# Reshaping a nanobody against Tilletia tubulin-specific chaperone A

We began with a nanobody modelled against a largely helical face of tubulin-specific chaperone A from Tilletia. Every structure and binding effect here was computed rather than measured, and could be mistaken.

The target, possibly one domain of the protein: MSNPILFEASSVGAQAANEAFDAYQHTLNKDADRLDHAEAKSQLIRKVRLIVDAAIDRFQEQNDDIVSPDARKEARTVAEEAVVTLLDSEGVRDLQATS

The starting nanobody: QVQLQESGGGLVQAGGSLRLSCAASGSIESFDALGWYRQAPGKQRELVAVITKRVTNYADSVKGRFTISRDNAKNTVYLQMDSLRPEDTAVYYCNAKKYGESITQYWGQGTQVTVSS

The predicted pose of the binder on its target:
Amino acid sequence: MSNPILFEASSVGAQAANEAFDAYQHTLNKDADRLDHAEAKSQLIRKVRLIVDAAIDRFQEQNDDIVSPDARKEARTVAEEAVVTLLDSEGVRDLQATS
Amino acid sequence: QVQLQESGGGLVQAGGSLRLSCAASGSIESFDALGWYRQAPGKQRELVAVITKRVTNYADSVKGRFTISRDNAKNTVYLQMDSLRPEDTAVYYCNAKKYGESITQYWGQGTQVTVSS
Repeated sequence: MSNPILFEASSVGAQAANEAFDAYQHTLNKDADRLDHAEAKSQLIRKVRLIVDAAIDRFQEQNDDIVSPDARKEARTVAEEAVVTLLDSEGVRDLQATS
Repeated sequence: QVQLQESGGGLVQAGGSLRLSCAASGSIESFDALGWYRQAPGKQRELVAVITKRVTNYADSVKGRFTISRDNAKNTVYLQMDSLRPEDTAVYYCNAKKYGESITQYWGQGTQVTVSS
């Protein structure tokens, strides 16, 4: 089989984080008073889970195949951790930038 | 459509370093995920590292030792491999994925990395 790894949980999760964060940044640019960090984190985690699940559903439908529960969980975990890291790097003031 | 060519593999002693390169025949910016996979004899091909627009991720076994990077101007993806161990011995493959309504992917031919003790 020349292409054995079509679905790959880590890559799916990383791309989901990119998509969710791009959408969040677009929204942030329009909402000047919007920023409760905890609320943003919760929204982003919810968004990445939806994106991962949708990507998996499309994969399964297109390939007539089942993504294992472990692979789905891994993709979600990667996405959640990545989007929180992105939020923290963008939404946290650097209180030590000038020390 | 897009061709990927790995280079930089070889024989190295444990504790040593290698840098793998993956040259693409077209723009790597058009892909959603670029990555390195490896396959040891008798084992399944496994992810080593993935790089996307904003996010990188690594297999647990290589975290802290390997670094994936990209040079969009040269259409090249790199894997810097430090503190190599005999268990890193494998054929390393470059992969590029695009996520649309279905997943499109391309593979390189592979480059052998052999780590001696």

Residues are numbered straight along each chain, without an antibody numbering scheme. The binder's CDR2 lay along the target helix running from Ser10 to Gln25 and reached across to Ala82 and Leu86. CDR1 met the target's Gln15, while CDR3 covered Ser11, Val12 and Gln15. Framework side chains joined CDR3 in holding the target's N-terminal loop at Ile5, Leu6 and Glu8.

In each round, a script made changes to the baseline, the best design so far.

## Round 1: V55L and E101G

Together, V55L and E101G rendered the binder far less potent in the prediction, with no reliable placement on the target. In CDR2, Val55 had rested against the target's Ala14 and Ala82; in CDR3, Glu101 had only grazed Arg58 and Gln62. Leucine may have crowded the helices, or glycine may have loosened the loop, but we could not separate the effects. The baseline stayed.

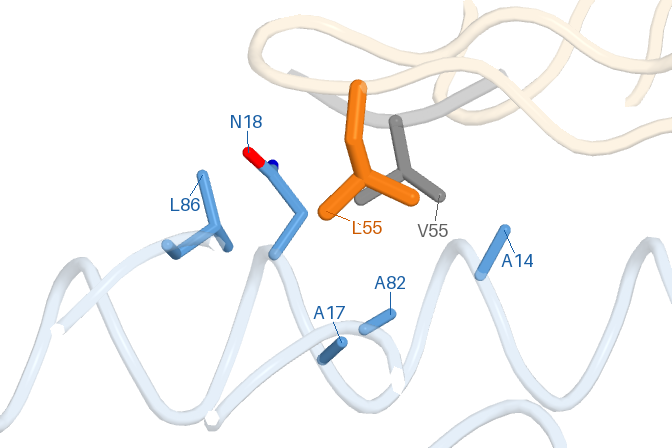
V55L near target Ala14, Ala82 and Leu86, with the old side chain gray, the new one orange and target residues blue. Here and below, any dashes link polar atoms that lie close in one sampled model; the discussion ignores those that don't recur across predictions.

## Round 2: Y99V

Here was the call for Y99V: predicted binding was sharply down. The ring of Tyr99, in CDR3, had spread over the target's Ser11, Val12 and Gln15. Valine is probably too short to cover that surface. The variant found no convincing fit, and we kept tyrosine.

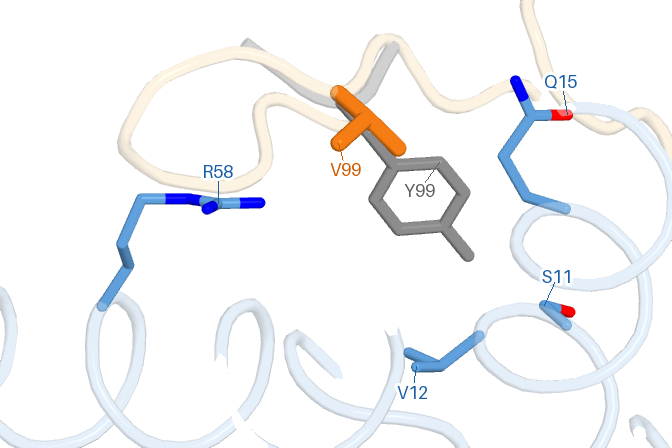
Y99V overlaid on the baseline pose, beside target Ser11, Val12, Gln15 and Arg58.

## Round 3: E101M

Note that E101M was expected to weaken the complex greatly. Glu101 had only fleeting contact with the target's Arg58 and Gln62, yet with methionine the binding arrangement became uncertain. Direct contacts did not explain this, though a negative charge near Arg58 may help at a distance. Glutamate stayed.

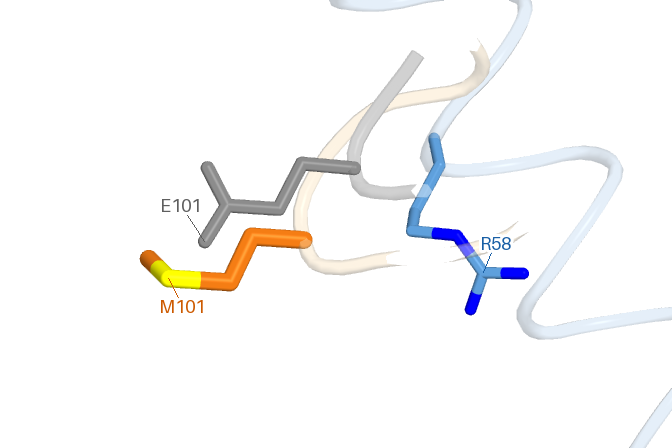
E101M beside target Arg58.

## Round 4: V50L and R54M

V50L with R54M made the modelled binder much less potent, and it no longer docked convincingly. In CDR2, Val50 had sat against the target's Ser11. Arg54 had leaned on Asn18, Phe21 and Leu86, formed a salt bridge with Asp22, and hydrogen-bonded to Gln25 and, through backbone, to Asn18.

Methionine offers a long nonpolar chain but lacks arginine's charged tip. That loss was a plausible cause, although the bulkier Leu50 could also have contributed. Both changes were dropped.

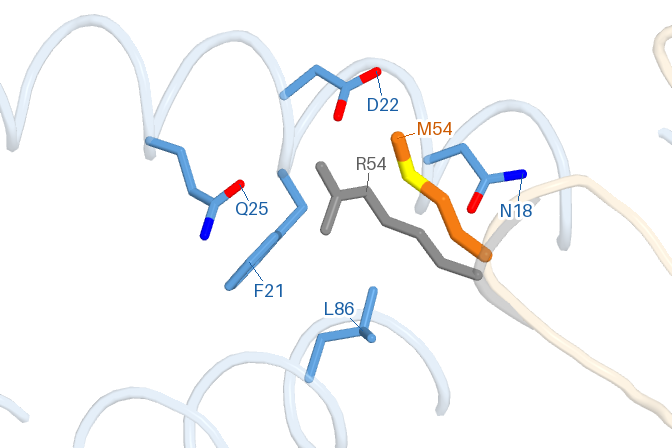
R54M overlaid on the baseline pose, among target Asn18, Phe21, Asp22, Gln25 and Leu86.

## Round 5: N57I

For N57I, the call was that computed binding was up. Asn57, in CDR2, had hydrogen-bonded to the target's Ser10. Isoleucine gave up that bond and settled against Ser10 and Ala14. An exposed hydrogen bond competes with water, so covering this patch with a nonpolar group may have been worth more.

Elsewhere, the binder's Tyr37 gained a hydrogen bond to Glu8, Thr52 slipped off Ala14, and Gln105 lost its bond to the Ile5 backbone. Ile57 entered the baseline.

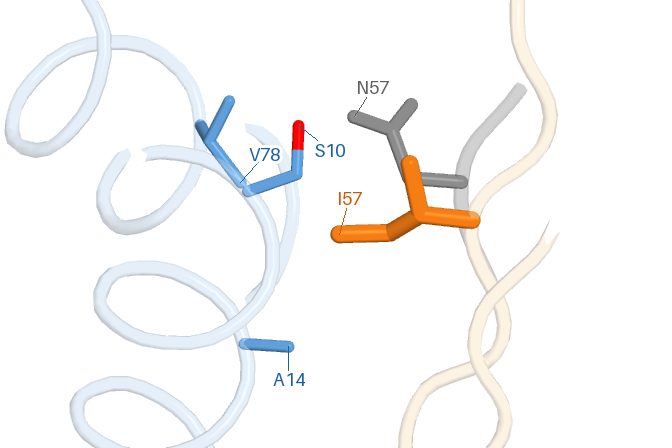
N57I near target Ser10, Ala14 and Val78.

## Round 6: T52R

T52R was expected to leave the complex far weaker. Thr52, in CDR2, had hydrogen-bonded to the target's Asn18. Arginine can donate hydrogen bonds too, but it probably needed more room than the helix allowed. No dependable complex emerged, so threonine remained.

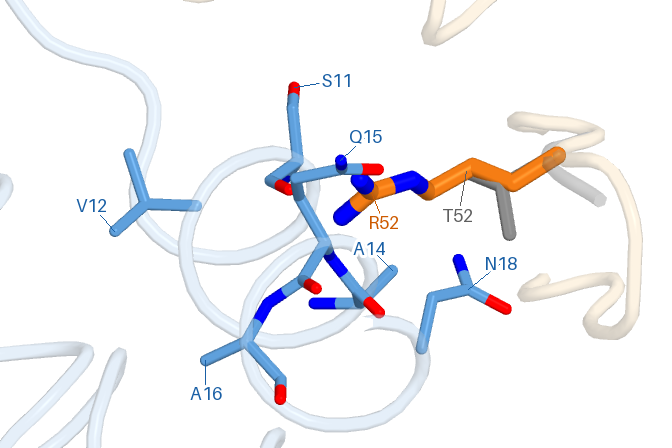
T52R overlaid on the baseline pose, near target Ser11, Ala14, Gln15 and Asn18.

## Round 7: V55G

V55G rendered the binder far less potent in the model, with its position unresolved. Val55 had been nestled among the target's Ala14, Ala82 and Leu86. Glycine presumably left that hydrophobic spot unfilled and made CDR2 more flexible. We kept valine.

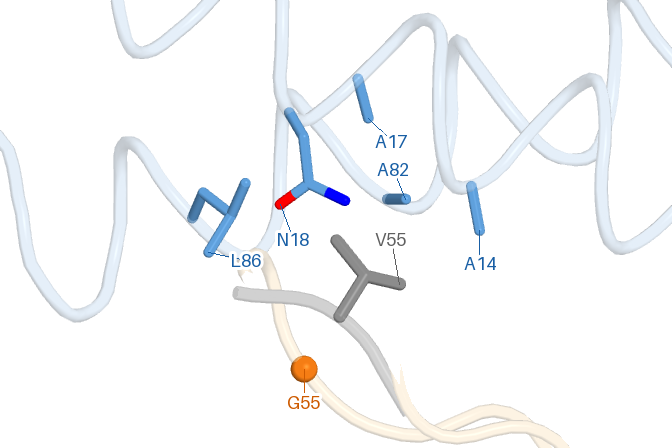
V55G overlaid on the baseline pose, near target Ala14, Ala82 and Leu86.

## Round 8: T52E

The call for T52E was a steep fall in predicted binding, without a trustworthy fit. Glutamate replaced the hydroxyl that bonded to the target's Asn18 with a longer, charged arm. With either charge now faring badly here, limited space or the cost of burying a charge seemed likely. The baseline held.

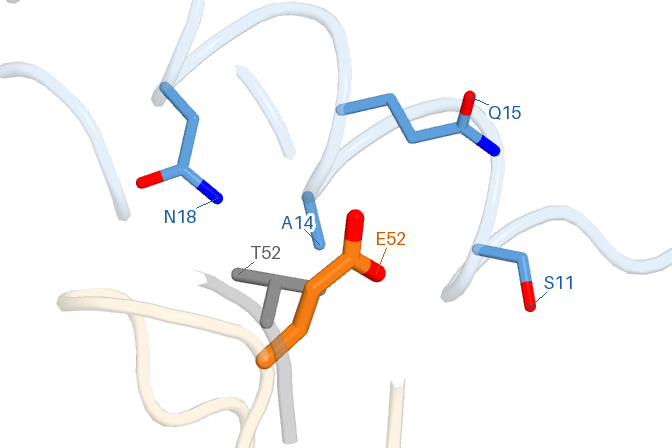
T52E near target Ser11, Ala14, Gln15 and Asn18.

## Round 9: D32L

Note that D32L was predicted to weaken the complex severely. Asp32, in CDR1, had lain against the target's Gln15, and the leucine variant had no credible docking arrangement. A greasy side chain may have suited that polar neighbour poorly, or disturbed the loop. It was set aside.

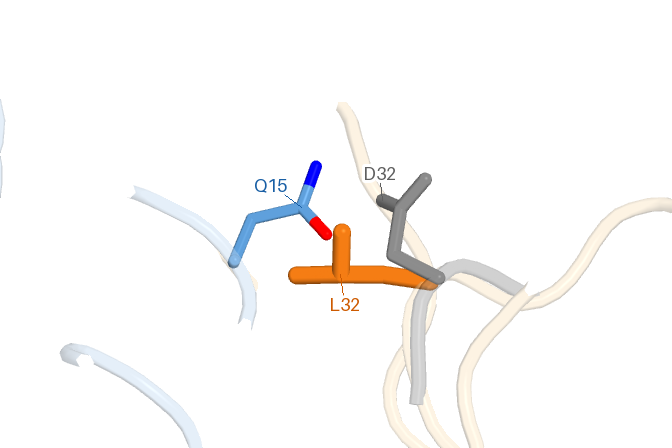
D32L overlaid on the baseline pose, beside target Gln15.

## Round 10: T52I

T52I left the binder much less potent by prediction, again with no reliable placement. Isoleucine kept threonine's branching but added bulk and removed the hydroxyl that reached the target's Asn18. Charge therefore could not be the whole story. All the replacements were larger than threonine, suggesting a tight site, and Thr52 stayed.

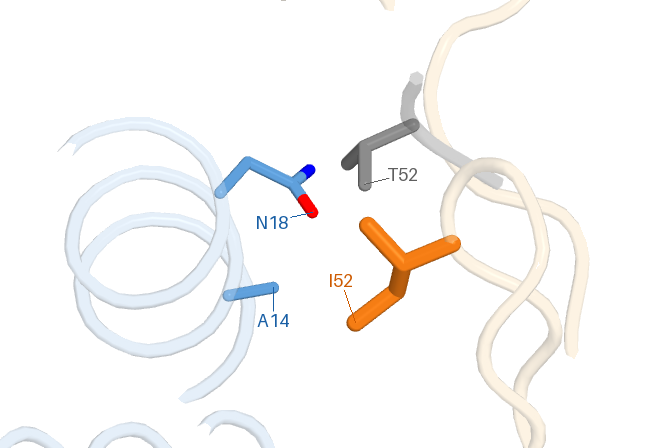
T52I beside target Ala14 and Asn18.

## Round 11: D32N and S102P

Here was the call for D32N with S102P: modelled binding was up. Asn32 kept aspartate's contact with the target's Gln15, with similar size and no charge. In CDR3, Ser102 had only brushed Gln62, whereas proline rested firmly against it and may have stiffened the loop.

The binder's Gln105 gained contact with Ile5, and Thr52 traded its hydrogen bond to Asn18 for close contact with Ala14 and Asn18, so that bond was apparently dispensable. Neither change could claim the gain alone, and both were carried forward.

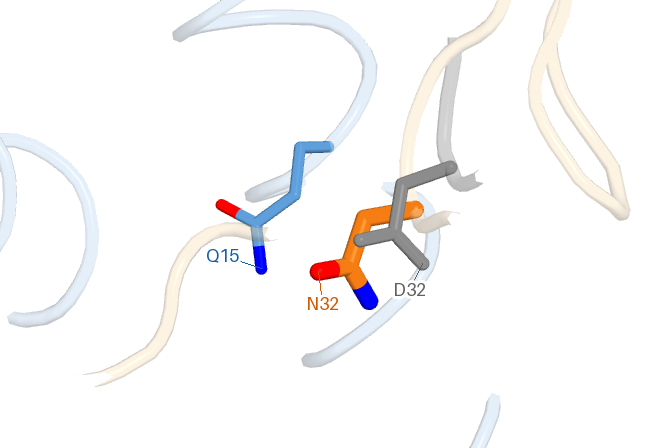
D32N beside target Gln15.

## Round 12: I57V

I57V was expected to leave the complex essentially unchanged. Ile57 had been touching the target's Ala14; the shorter valine touched Ser10 instead, while Thr52 went back to hydrogen bonding with Asn18. Either branched nonpolar residue seemed to suit this patch. With no clear gain, isoleucine stayed.

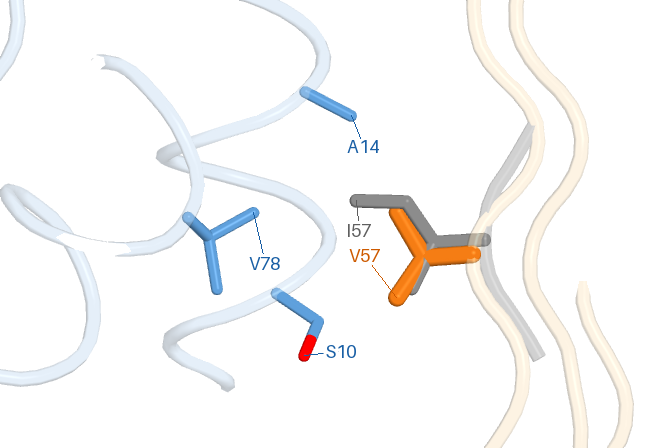
I57V near target Ser10, Ala14 and Val78.

## Round 13: P102F and I103V

P102F with I103V rendered the binder far less potent in the calculation. Pro102 had rested on the target's Gln62, but phenylalanine made no lasting contact. Ile103 had lain against Arg58 and Phe59, with a backbone hydrogen bond to Gln62, whereas valine merely skimmed Arg58 and Gln62. Losing proline's constraint, isoleucine's reach, or both may have loosened this stretch of CDR3. We kept neither change.

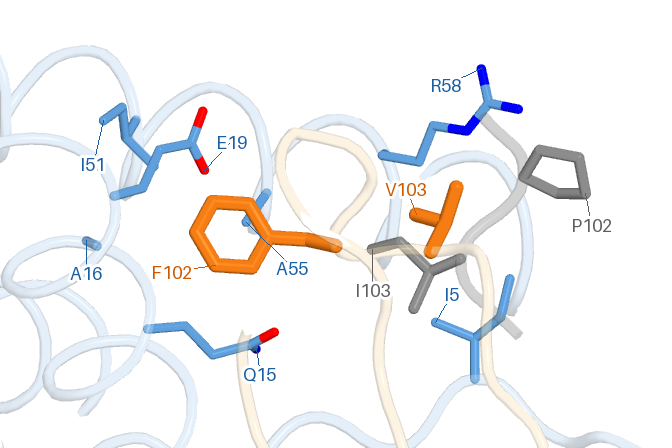
I103V and P102F, with target residues including Ile5, Gln15, Ala55 and Arg58.

## Round 14: K97D and Y99F

For K97D with Y99F, the call was that predicted binding rose. In CDR3, Lys97 had only grazed the target's Leu6 and Ser11, and aspartate stayed just as marginal near Ser11. Phe99 gave up tyrosine's hydrogen bond to Ser11, kept the contacts with Val12 and Gln15 and the backbone bond to Arg58, and added Phe59.

The binder's Thr52 regained its bond to Asn18, and Gln105 engaged Leu6, including a hydrogen bond to its backbone. A fully nonpolar ring may have sat better beside Val12 and Phe59, but the charge reversal at 97 could also have mattered. Both joined the baseline.

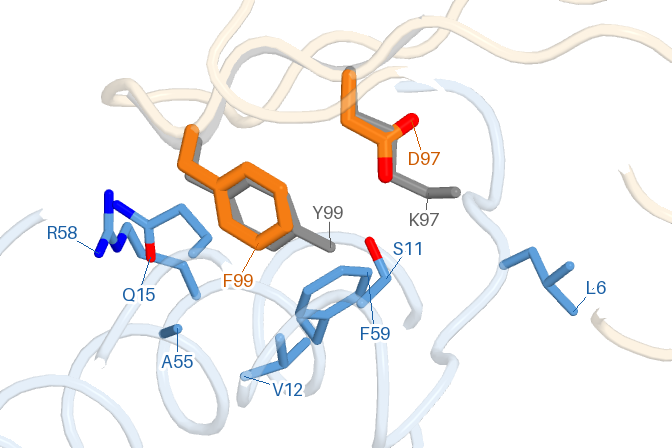
Y99F and K97D, with target residues including Leu6, Ser11, Val12, Gln15, Arg58 and Phe59.

## Round 15: Q105N

Note that Q105N was expected to weaken the complex greatly. Gln105, in CDR3, had lain along the target's Ile5 and Leu6 and bonded to the Leu6 backbone. Asparagine carries the same amide on a shorter stem, and it hardly reached Pro4, Ile5 or Leu6.

The binder's Tyr37, Leu47 and Gly100 also lost contacts with Leu6, Glu8 and Arg58, respectively. A new salt bridge from Arg45 to Glu8, and hydrogen bonds from Asp97 to Ser11 and Gln15, did not compensate. Length appeared to matter, and glutamine stayed.

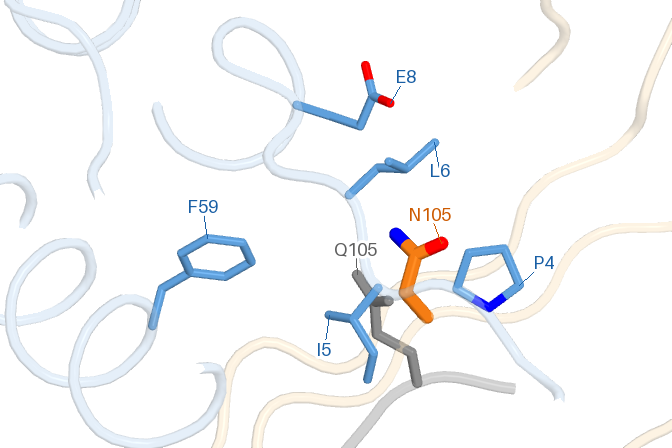
Q105N near target Pro4, Ile5, Leu6 and Glu8.

## Round 16: A33P and E101D

A33P with E101D made the binder neither more nor less potent in the prediction. In CDR1, Ala33 had scarcely met the target's Ser11; proline pressed against Ser11 and Gln15, but neighbouring Asn32 lost Gln15. Asp101 kept glutamate's charge and its contact with Arg58, and the binder's Arg54 drew closer to Asp22. The gains and losses may have cancelled, and the baseline was retained.

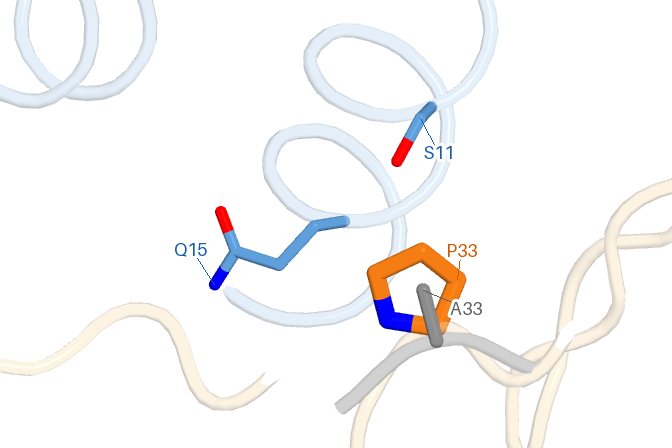
A33P beside target Ser11 and Gln15.

## Round 17: R54E and G100E

The call for R54E with G100E was that computed binding was far down, with no settled fit. Arg54 had formed salt bridges with the target's Asp22 and Glu90, so glutamate there probably turned attraction into repulsion. Gly100, in CDR3, had made a backbone hydrogen bond to Arg58, and adding a side chain may have distorted it. Either could have been responsible, and both were discarded.

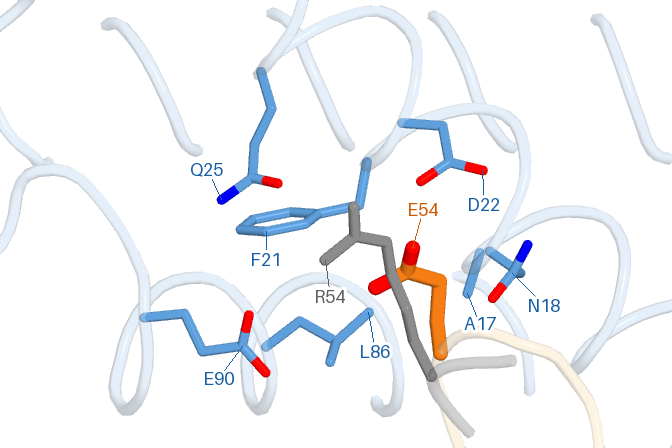
R54E overlaid on the baseline pose, among target Asn18, Phe21, Asp22, Leu86 and Glu90.

## Round 18: F99A and P102L

F99A with P102L was expected to weaken the complex. Phe99 had covered the target's Val12, Gln15 and Phe59 and made a backbone bond to Arg58; alanine only brushed Gln15. Leu102 kept proline's contact with Gln62.

The binder's Thr52 lost its bond to Asn18, Glu101 left Arg58, and Ile103 left Ile5, although Asp97 bonded to Gln15 and Arg54 leaned on Asp22. The missing ring was the likelier cause, given Y99V, but losing proline may have contributed. The baseline stood.

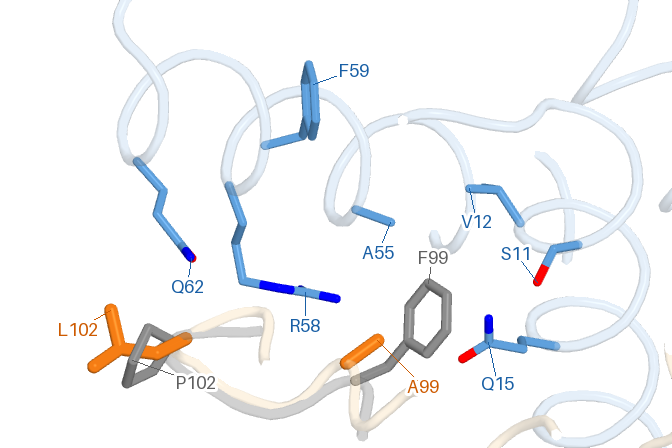
F99A and P102L, with target residues including Val12, Gln15, Arg58, Phe59 and Gln62.

## The resulting design

The best design came from round 14 and carried D32N, N57I, K97D, Y99F and S102P. It was predicted to bind far better than the start, with a confidently modelled interface.

Its sequence: QVQLQESGGGLVQAGGSLRLSCAASGSIESFNALGWYRQAPGKQRELVAVITKRVTIYADSVKGRFTISRDNAKNTVYLQMDSLRPEDTAVYYCNADKFGEPITQYWGQGTQVTVSS

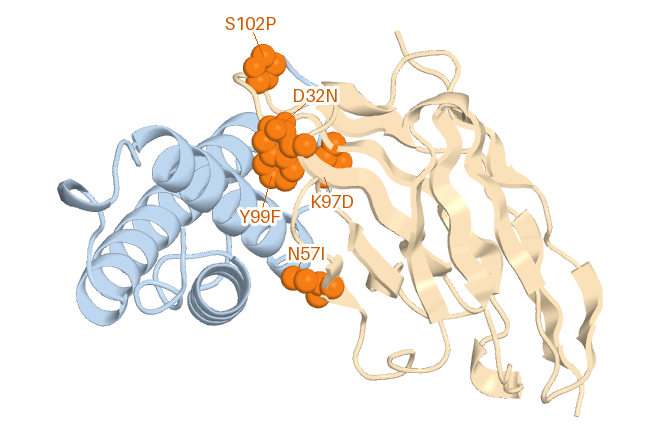
The whole final complex, with the target pale blue, the binder pale orange and side chains differing from the start as orange spheres.

## What this target wants from a binder

In CDR2, the predictions favored a compact threonine at 52 against the target's Ala14 and Asn18, valine at 55 among Ala14, Ala82 and Leu86, and isoleucine or valine at 57. Arg54 suited a site combining nonpolar Phe21 and Leu86 with acidic Asp22 and Glu90, although it was only ever replaced alongside another change.

In CDR3, they favored an aromatic ring at 99 over the target's Val12, Gln15 and Phe59, and an acidic residue at 101 near Arg58. Gly100, Pro102 and Ile103 held the Arg58 to Gln62 stretch, with their separate contributions unresolved. Position 105 called for glutamine's reach to Ile5 and Leu6, supported by framework Tyr37, Leu47 and Trp107 along the same target loop. In CDR1, a small polar residue suited 32, beside Gln15.

The predictions argued against enlarging 52, emptying 55, shrinking 99 or 105, and putting nonpolar side chains at 32 or 101. More tentatively, they also argued against removing the positive charge at 54.